Engineer: The target is a DUF4352 domain-containing protein from Alphaproteobacteria: MLRASAIVLALLLPTTAFAEERTVTIKGGQVSTEVGLTVQVKSIKLGEDATTVRLLASFDSQATNFINMNDEQNAYLAWGDAPEQRLHMRMIGENKWMRVANGQTMEGDLVFPGAVPDDTEKLTLVFNPGQDGDDTNAPGVTVPLDIKP

The starting nanobody is: QVQLQESGGGLVQAGGSLRLSCAASGRTDSITKYGWYRQAPGKEREFVATIISDGDTNYADSVKGRFTISRDNAKNTVYLQMNSLKPEDTAVYYCAAWDFSRGSWRVRDAPPDYWGQGTQVTVSS

Predicted complex (target, then binder):
Amino acid sequence: MLRASAIVLALLLPTTAFAEERTVTIKGGQVSTEVGLTVQVKSIKLGEDATTVRLLASFDSQATNFINMNDEQNAYLAWGDAPEQRLHMRMIGENKWMRVANGQTMEGDLVFPGAVPDDTEKLTLVFNPGQDGDDTNAPGVTVPLDIKP
Amino acid sequence: QVQLQESGGGLVQAGGSLRLSCAASGRTDSITKYGWYRQAPGKEREFVATIISDGDTNYADSVKGRFTISRDNAKNTVYLQMNSLKPEDTAVYYCAAWDFSRGSWRVRDAPPDYWGQGTQVTVSS
């Protein structure tokens, strides 16, 4: 009687490690435009399903009573110049044009569906692409962001 | 659908300490800001403290240096550590939350979306 010892070779499948979600506090992520809009990015949450930006915006102007930061709903977050290197902002349910009235300070949690590549060191947040910073309806804003740890 | 459940209230002597807890349940993944408010008898509900997901905190002047808001993301729980309690701190304390499930663009002082039921804190002489 031969005892067959079955050697069970357990195949250790590599567990897929999720890319860890991280939040970067932004230093110096502040831009002021000629029309009187000031934008300050406070933090970015870098996730696999979405990238979230927290920011403040205030408006102080003698030219107009309000502006729209998202007039054509075309805001994006970019890690390069190509259109495929962008995440477009999810439509906001309330105040979808992102209005800032004269004398207001607004707080935003903005959602950009998708992930920024893991080794990205710099991002650009763009509002009203193609518009000048002195536009009295939809001033263009470009915010460079350093997301290195 | 977010539910907030406070605990940790009670009776304490002046100069004592209490820690309040707020357990959040339901669809909490969109909640990025929590806070504590309080309401004393005959007064309007007033701001006490807030905490945002990036760790930024804000306090009412009347509690600065005595109260600390903190958060345990793994437990979906927010805390209010209350030290050096005074009779003037006697109130019902409410947990509050702001829901950003579709992003948000709001005036900085916008009211919370959700409230807890409150927990009584009584500070005796």

Where is the site?

Analyst: Numbering each chain sequentially, it spans strands around target K42, R54 and Q104–V111, plus loop residues including R90–N95. Every structure and outcome here is computed, coming from prediction rather than an assay.

Engineer: Round 1 gives the nanobody D56Q/W105M, in CDR2 and CDR3. What happens?

Analyst: The start has no reliable pose, so its contacts are unknown. The pair is computed to be unfavorable, and the start remains the parent sequence, the one each round builds on.

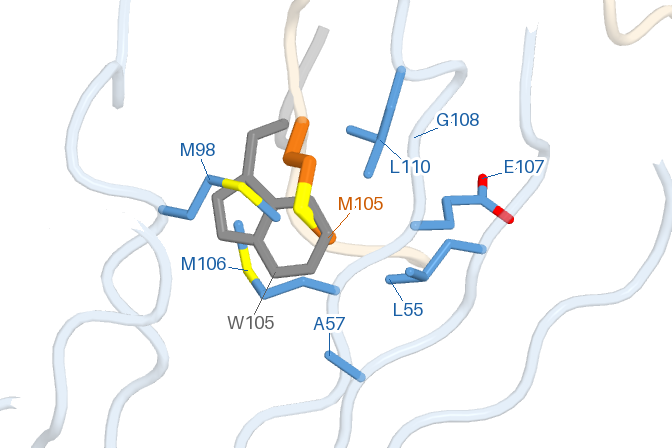
W105M near target L55, A57, M98 and L110, with the old side chain gray, the new orange and target residues blue. The close-ups each come from a single predicted structure, whose polar contacts are dashed; the description keeps to bonds found in a majority of the models.

Engineer: What about S104G/R106S, both in CDR3?

Analyst: Shrinking these side chains is computed to be unfavorable. The pose stays too uncertain to say why.

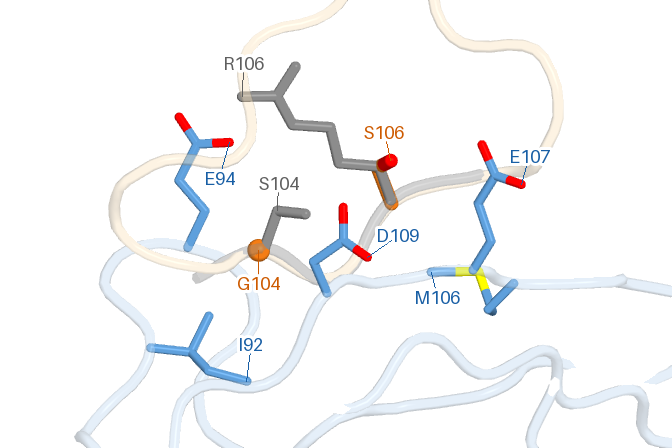
S104G/R106S near target I92, E94, M106, E107 and D109.

Engineer: And R102W/W105D, in the same loop?

Analyst: That is computed to be unfavorable too, with no dependable contacts to explain it.

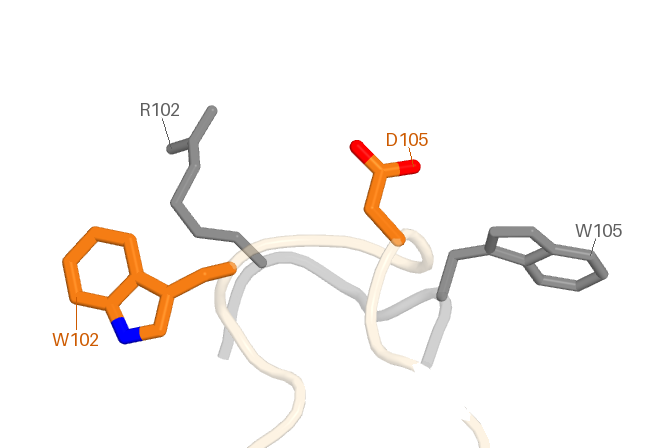
R102W/W105D, with the old binder laid onto the new pose and no target residue close enough to draw.

Engineer: How does I52D/S104H, spanning CDR2 and CDR3, fare?

Analyst: It is computed to be unfavorable, and the nanobody's placement remains unresolved.

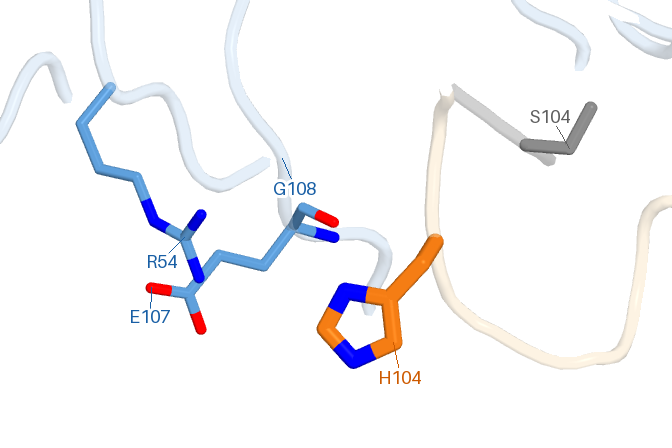
S104H near target R54, E107 and G108, with the old binder overlaid on the new pose.

Engineer: S104K/R106S moves a positive charge along CDR3. Does that matter?

Analyst: The shift is computed to be unfavorable, again without an interpretable interface.

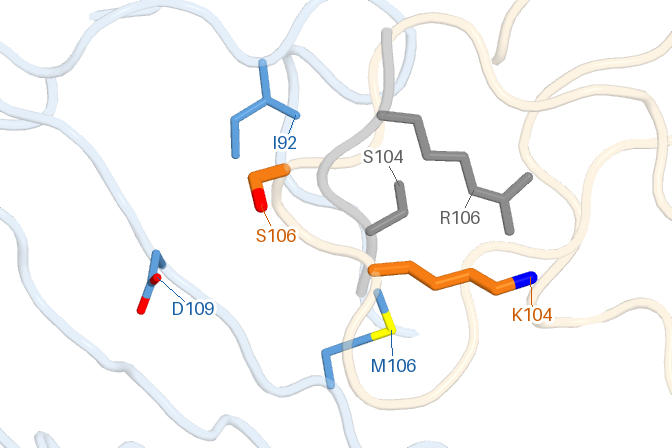
S104K/R106S near target I92, M106 and D109, with the old binder overlaid on the new pose.

Engineer: What does D56Y/V107Y do?

Analyst: Tyrosines at these CDR2 and CDR3 positions are computed to be unfavorable. No trustworthy pose emerges, and the start is still the parent sequence.

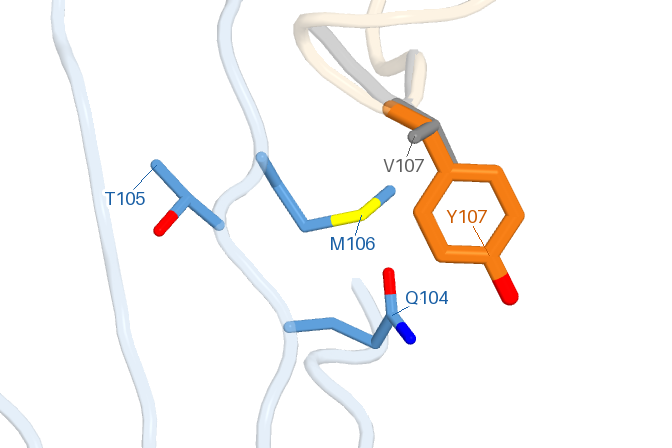
V107Y beside target Q104, T105 and M106.

Engineer: And T32K/V107P, in CDR1 and CDR3?

Analyst: This pair is computed to be strongly favorable and becomes the parent sequence. In a now credible pose, binder K32 rests against target D109, though near the like-charged target K45, and binder P107 lies against target M106. Proline may restrain CDR3 in a suitable shape, but neither substitution is tested alone.

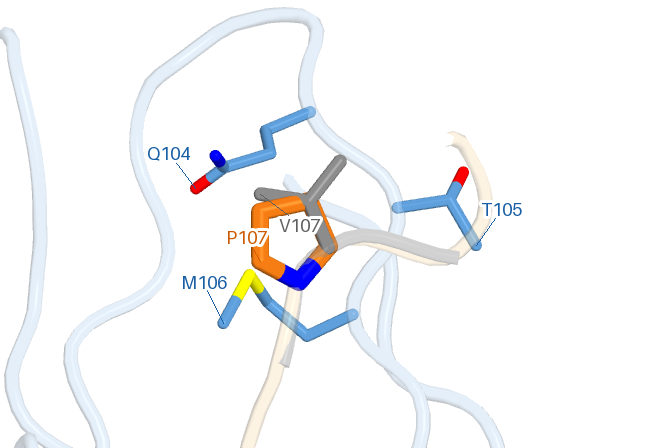
V107P beside target Q104, T105 and M106.

Engineer: Round 8 is I52A/G103E. Binder I52 touches target R54, while binder G103 has no lasting contact.

Analyst: The substitutions are computed to be favorable and carry forward. Alanine still touches R54. Glutamate meets target G93 and hydrogen-bonds to target N95 and the E94 backbone, despite E94's matching charge. Binder S104 also engages target M91 and I92, so securing this target loop plausibly helps.

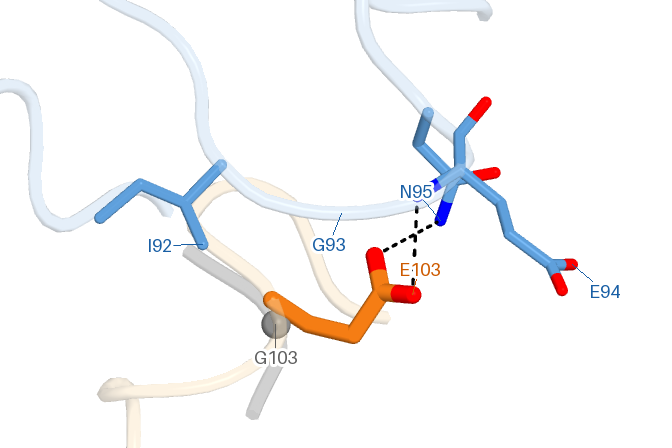
G103E beside target I92, G93, E94 and N95.

Engineer: What about K32A/K33E? Binder K32 touches target D109, and binder K33 forms a salt bridge with target E107.

Analyst: It is computed to be strongly unfavorable. Alanine only grazes D109, glutamate sits near E107, and binder S104 loses a backbone bond to D109. Replacing attraction with repulsion at this acidic patch probably contributes.

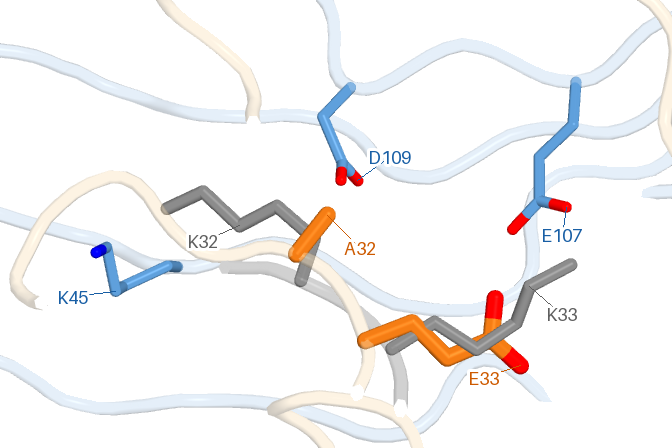
K32A/K33E near target K45, E107 and D109.

Engineer: Next is F100N/R106I, in CDR3. Binder F100 lies against target E107 and D109, and binder R106 pairs backbones with E107.

Analyst: Computed to be favorable, this becomes the parent sequence. Asparagine hydrogen-bonds to the D109 backbone, and isoleucine keeps the pairing. Binder S53, D56 and W105 gain contacts with target D109, R54 and L110, respectively. Binder K32 is no longer near target K45, though binder S104 loses its D109 bond. A smaller polar residue at 100 may improve seating, but the substitutions' shares are unknown.

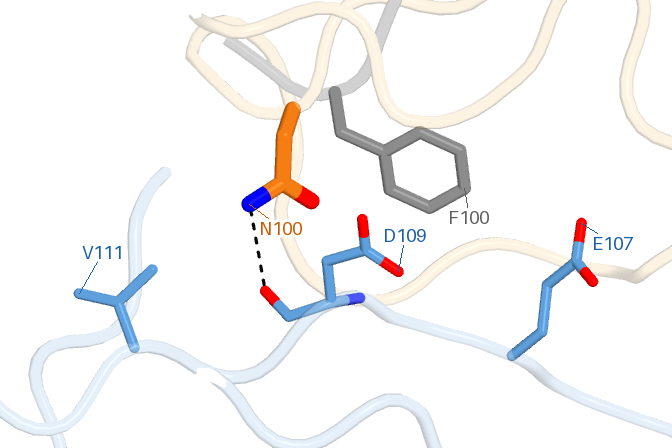
F100N beside target E107, D109 and V111.

Engineer: And K33Y/R108V? Binder K33 bridges to target E107. Binder R108 touches target L56, T105 and E107, pairing backbones with T105.

Analyst: Together they are computed to be strongly unfavorable. Tyrosine hydrogen-bonds to target R54 and E107, and valine keeps the pairing but loses L56. Although binder K32 takes over the salt bridge, reduced positive charge and reach may be costly.

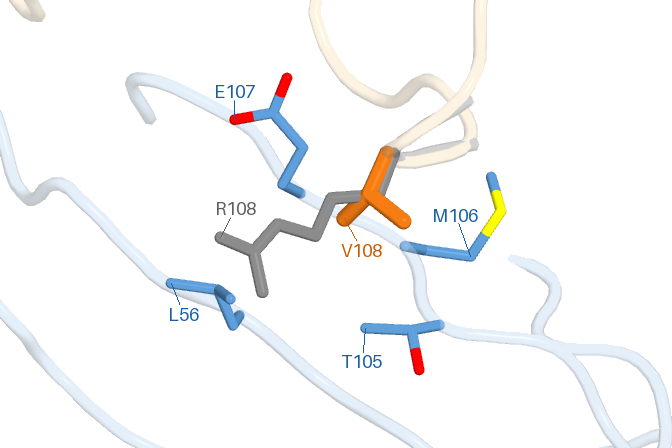
R108V near target L56, T105, M106 and E107.

Engineer: Round 12 is K32Q/W105E. Binder K32 touches target D109, while binder W105 nestles among target L55, A57, M69, M98, V100, M106 and L110.

Analyst: The change is computed to be strongly unfavorable. Neither new residue holds a contact, and the pose changes. Glutamate probably suits that hydrophobic pocket poorly, though losing the lysine may also count.

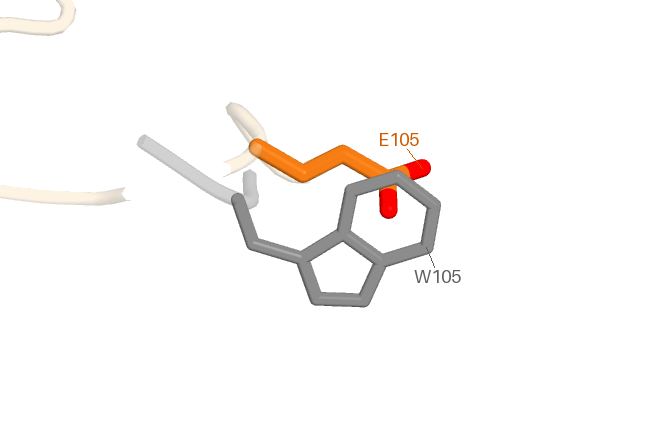
W105E, with the old binder laid onto the new pose and no target residue within drawing range.

Engineer: How about K32E/D56S? Binder K32 again starts against target D109, and binder D56 forms salt bridges with target K42 and R54.

Analyst: This too is computed to be strongly unfavorable. Glutamate reaches R54 but sits near the acidic target E107 and D109, serine holds no contact, and several CDR3 contacts disappear. Poorer charge matching is the likely cause.

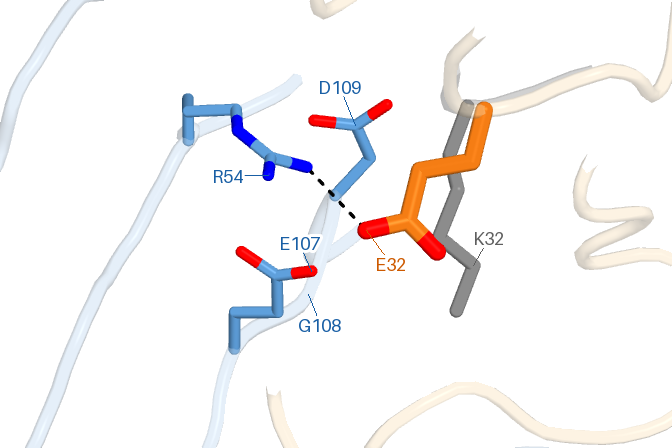
K32E near target R54, E107, G108 and D109.

Engineer: And D54E/R108S? Binder D54 hydrogen-bonds to target S43 and bridges to target R54, while binder R108 spans target L56, T105 and E107.

Analyst: By a large margin, it is computed to be unfavorable. Glutamate keeps the bridge without the S43 bond, and serine touches only T105. Binder D56 loses R54, and binder S53 loses its bond to target D109. The longer acid may disturb CDR2, while serine covers less surface.

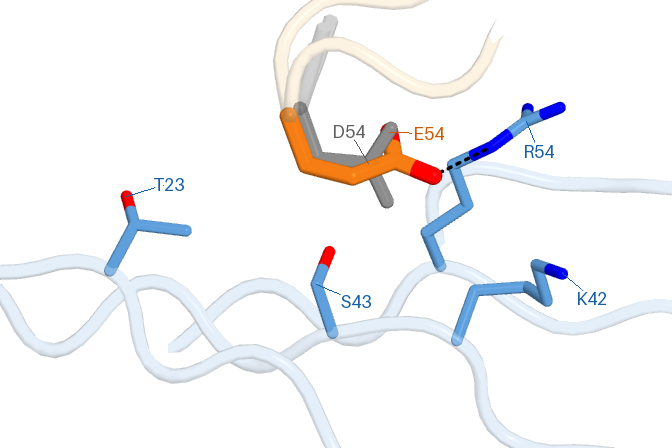
D54E beside target T23, K42, S43 and R54.

Engineer: What of N100Y/R108K? Binder N100 bonds to the backbone of target D109, and binder R108 has those same contacts.

Analyst: The pair is computed to be unfavorable. Tyrosine bonds to target E107 instead, while lysine retains target L56 and T105 but loses E107. Either lost contact could matter, even with charge preserved.

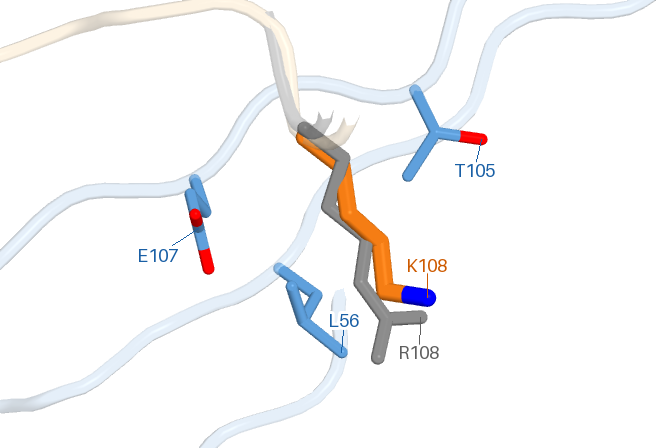
R108K beside target L56, T105 and E107.

Engineer: Round 16 is S104G/I106R. Binder S104 touches target M91 and bonds to the target I92 backbone. Binder I106 pairs backbones with target E107.

Analyst: These substitutions are computed to be strongly unfavorable. Arginine keeps the pairing, but glycine merely brushes the target, and binder K32 and E103 lose contacts. A looser hold on the target loop may be responsible, although arginine's part is not isolated.

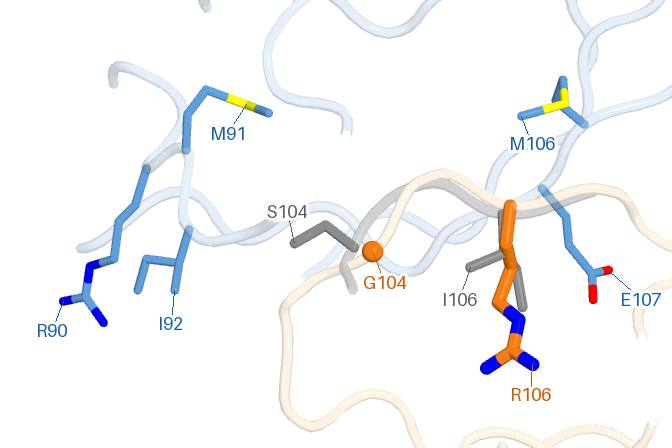
S104G/I106R near target R90, M91, I92, M106 and E107.

Engineer: And D56N/S101R? Binder D56 bridges to target K42 and R54, while binder S101 skims target I92.

Analyst: That is computed to be unfavorable. Asparagine only grazes R54, and arginine still just skims I92, so the lost salt bridges seem the likelier explanation.

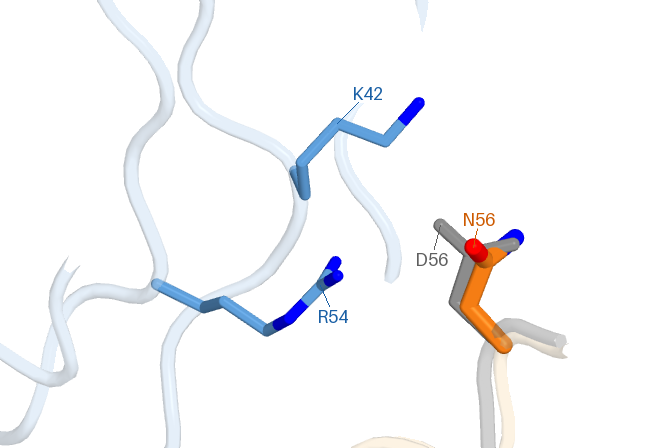
D56N beside target K42 and R54.

Engineer: What about N100R/R108Y? Binder N100 holds target D109, and binder R108 lies across target L56, T105 and E107.

Analyst: The combination is computed to be strongly unfavorable. Tyrosine preserves the contacts at 108, but the new arginine finds no stable partner, and binder S53, E103 and W105 each lose an interaction. Bulk at 100 or lost charge at 108 may unsettle the fit.

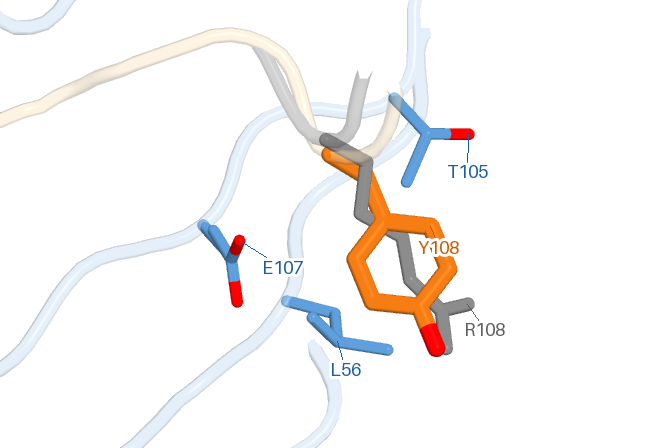
R108Y beside target L56, T105 and E107.

Engineer: Which design ranks best overall?

Analyst: The round 10 design, carrying T32K/I52A/F100N/G103E/R106I/V107P, is computed to be far more favorable than the start, with a confidently predicted interface: QVQLQESGGGLVQAGGSLRLSCAASGRTDSIKKYGWYRQAPGKEREFVATIASDGDTNYADSVKGRFTISRDNAKNTVYLQMNSLKPEDTAVYYCAAWDNSRESWIPRDAPPDYWGQGTQVTVSS

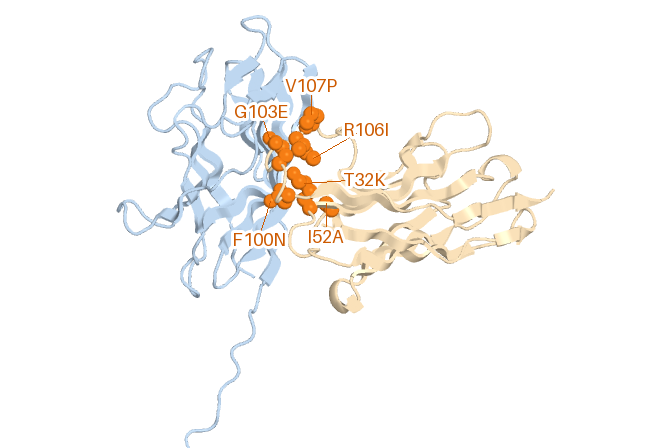
The whole final complex, target pale blue and binder pale orange, with side chains that differ from the start as orange spheres.

Engineer: So what does this target want from a binder?

Analyst: Because substitutions come in pairs, individual preferences are inferences. The predictions favor a large hydrophobic anchor, binder W105, in the pocket around target L55, M98 and L110. Beside it, binder I106 and R108 pair backbones with the target strand, with a rigid proline between them and the long arginine reaching target L56 and E107. Compact polar residues suit binder 100 and 104, bonding to the backbone of target D109 and I92, while binder E103 holds the target loop.

They also favor matched charges: binder K32 and K33 facing target D109 and E107, and binder D54 and D56 at the basic patch of target K42 and R54. They argue against acids at binder 32, 33 or 105, bulk at 100, glycine at 104, and replacing the aspartates at 54 and 56 or the arginine at 108.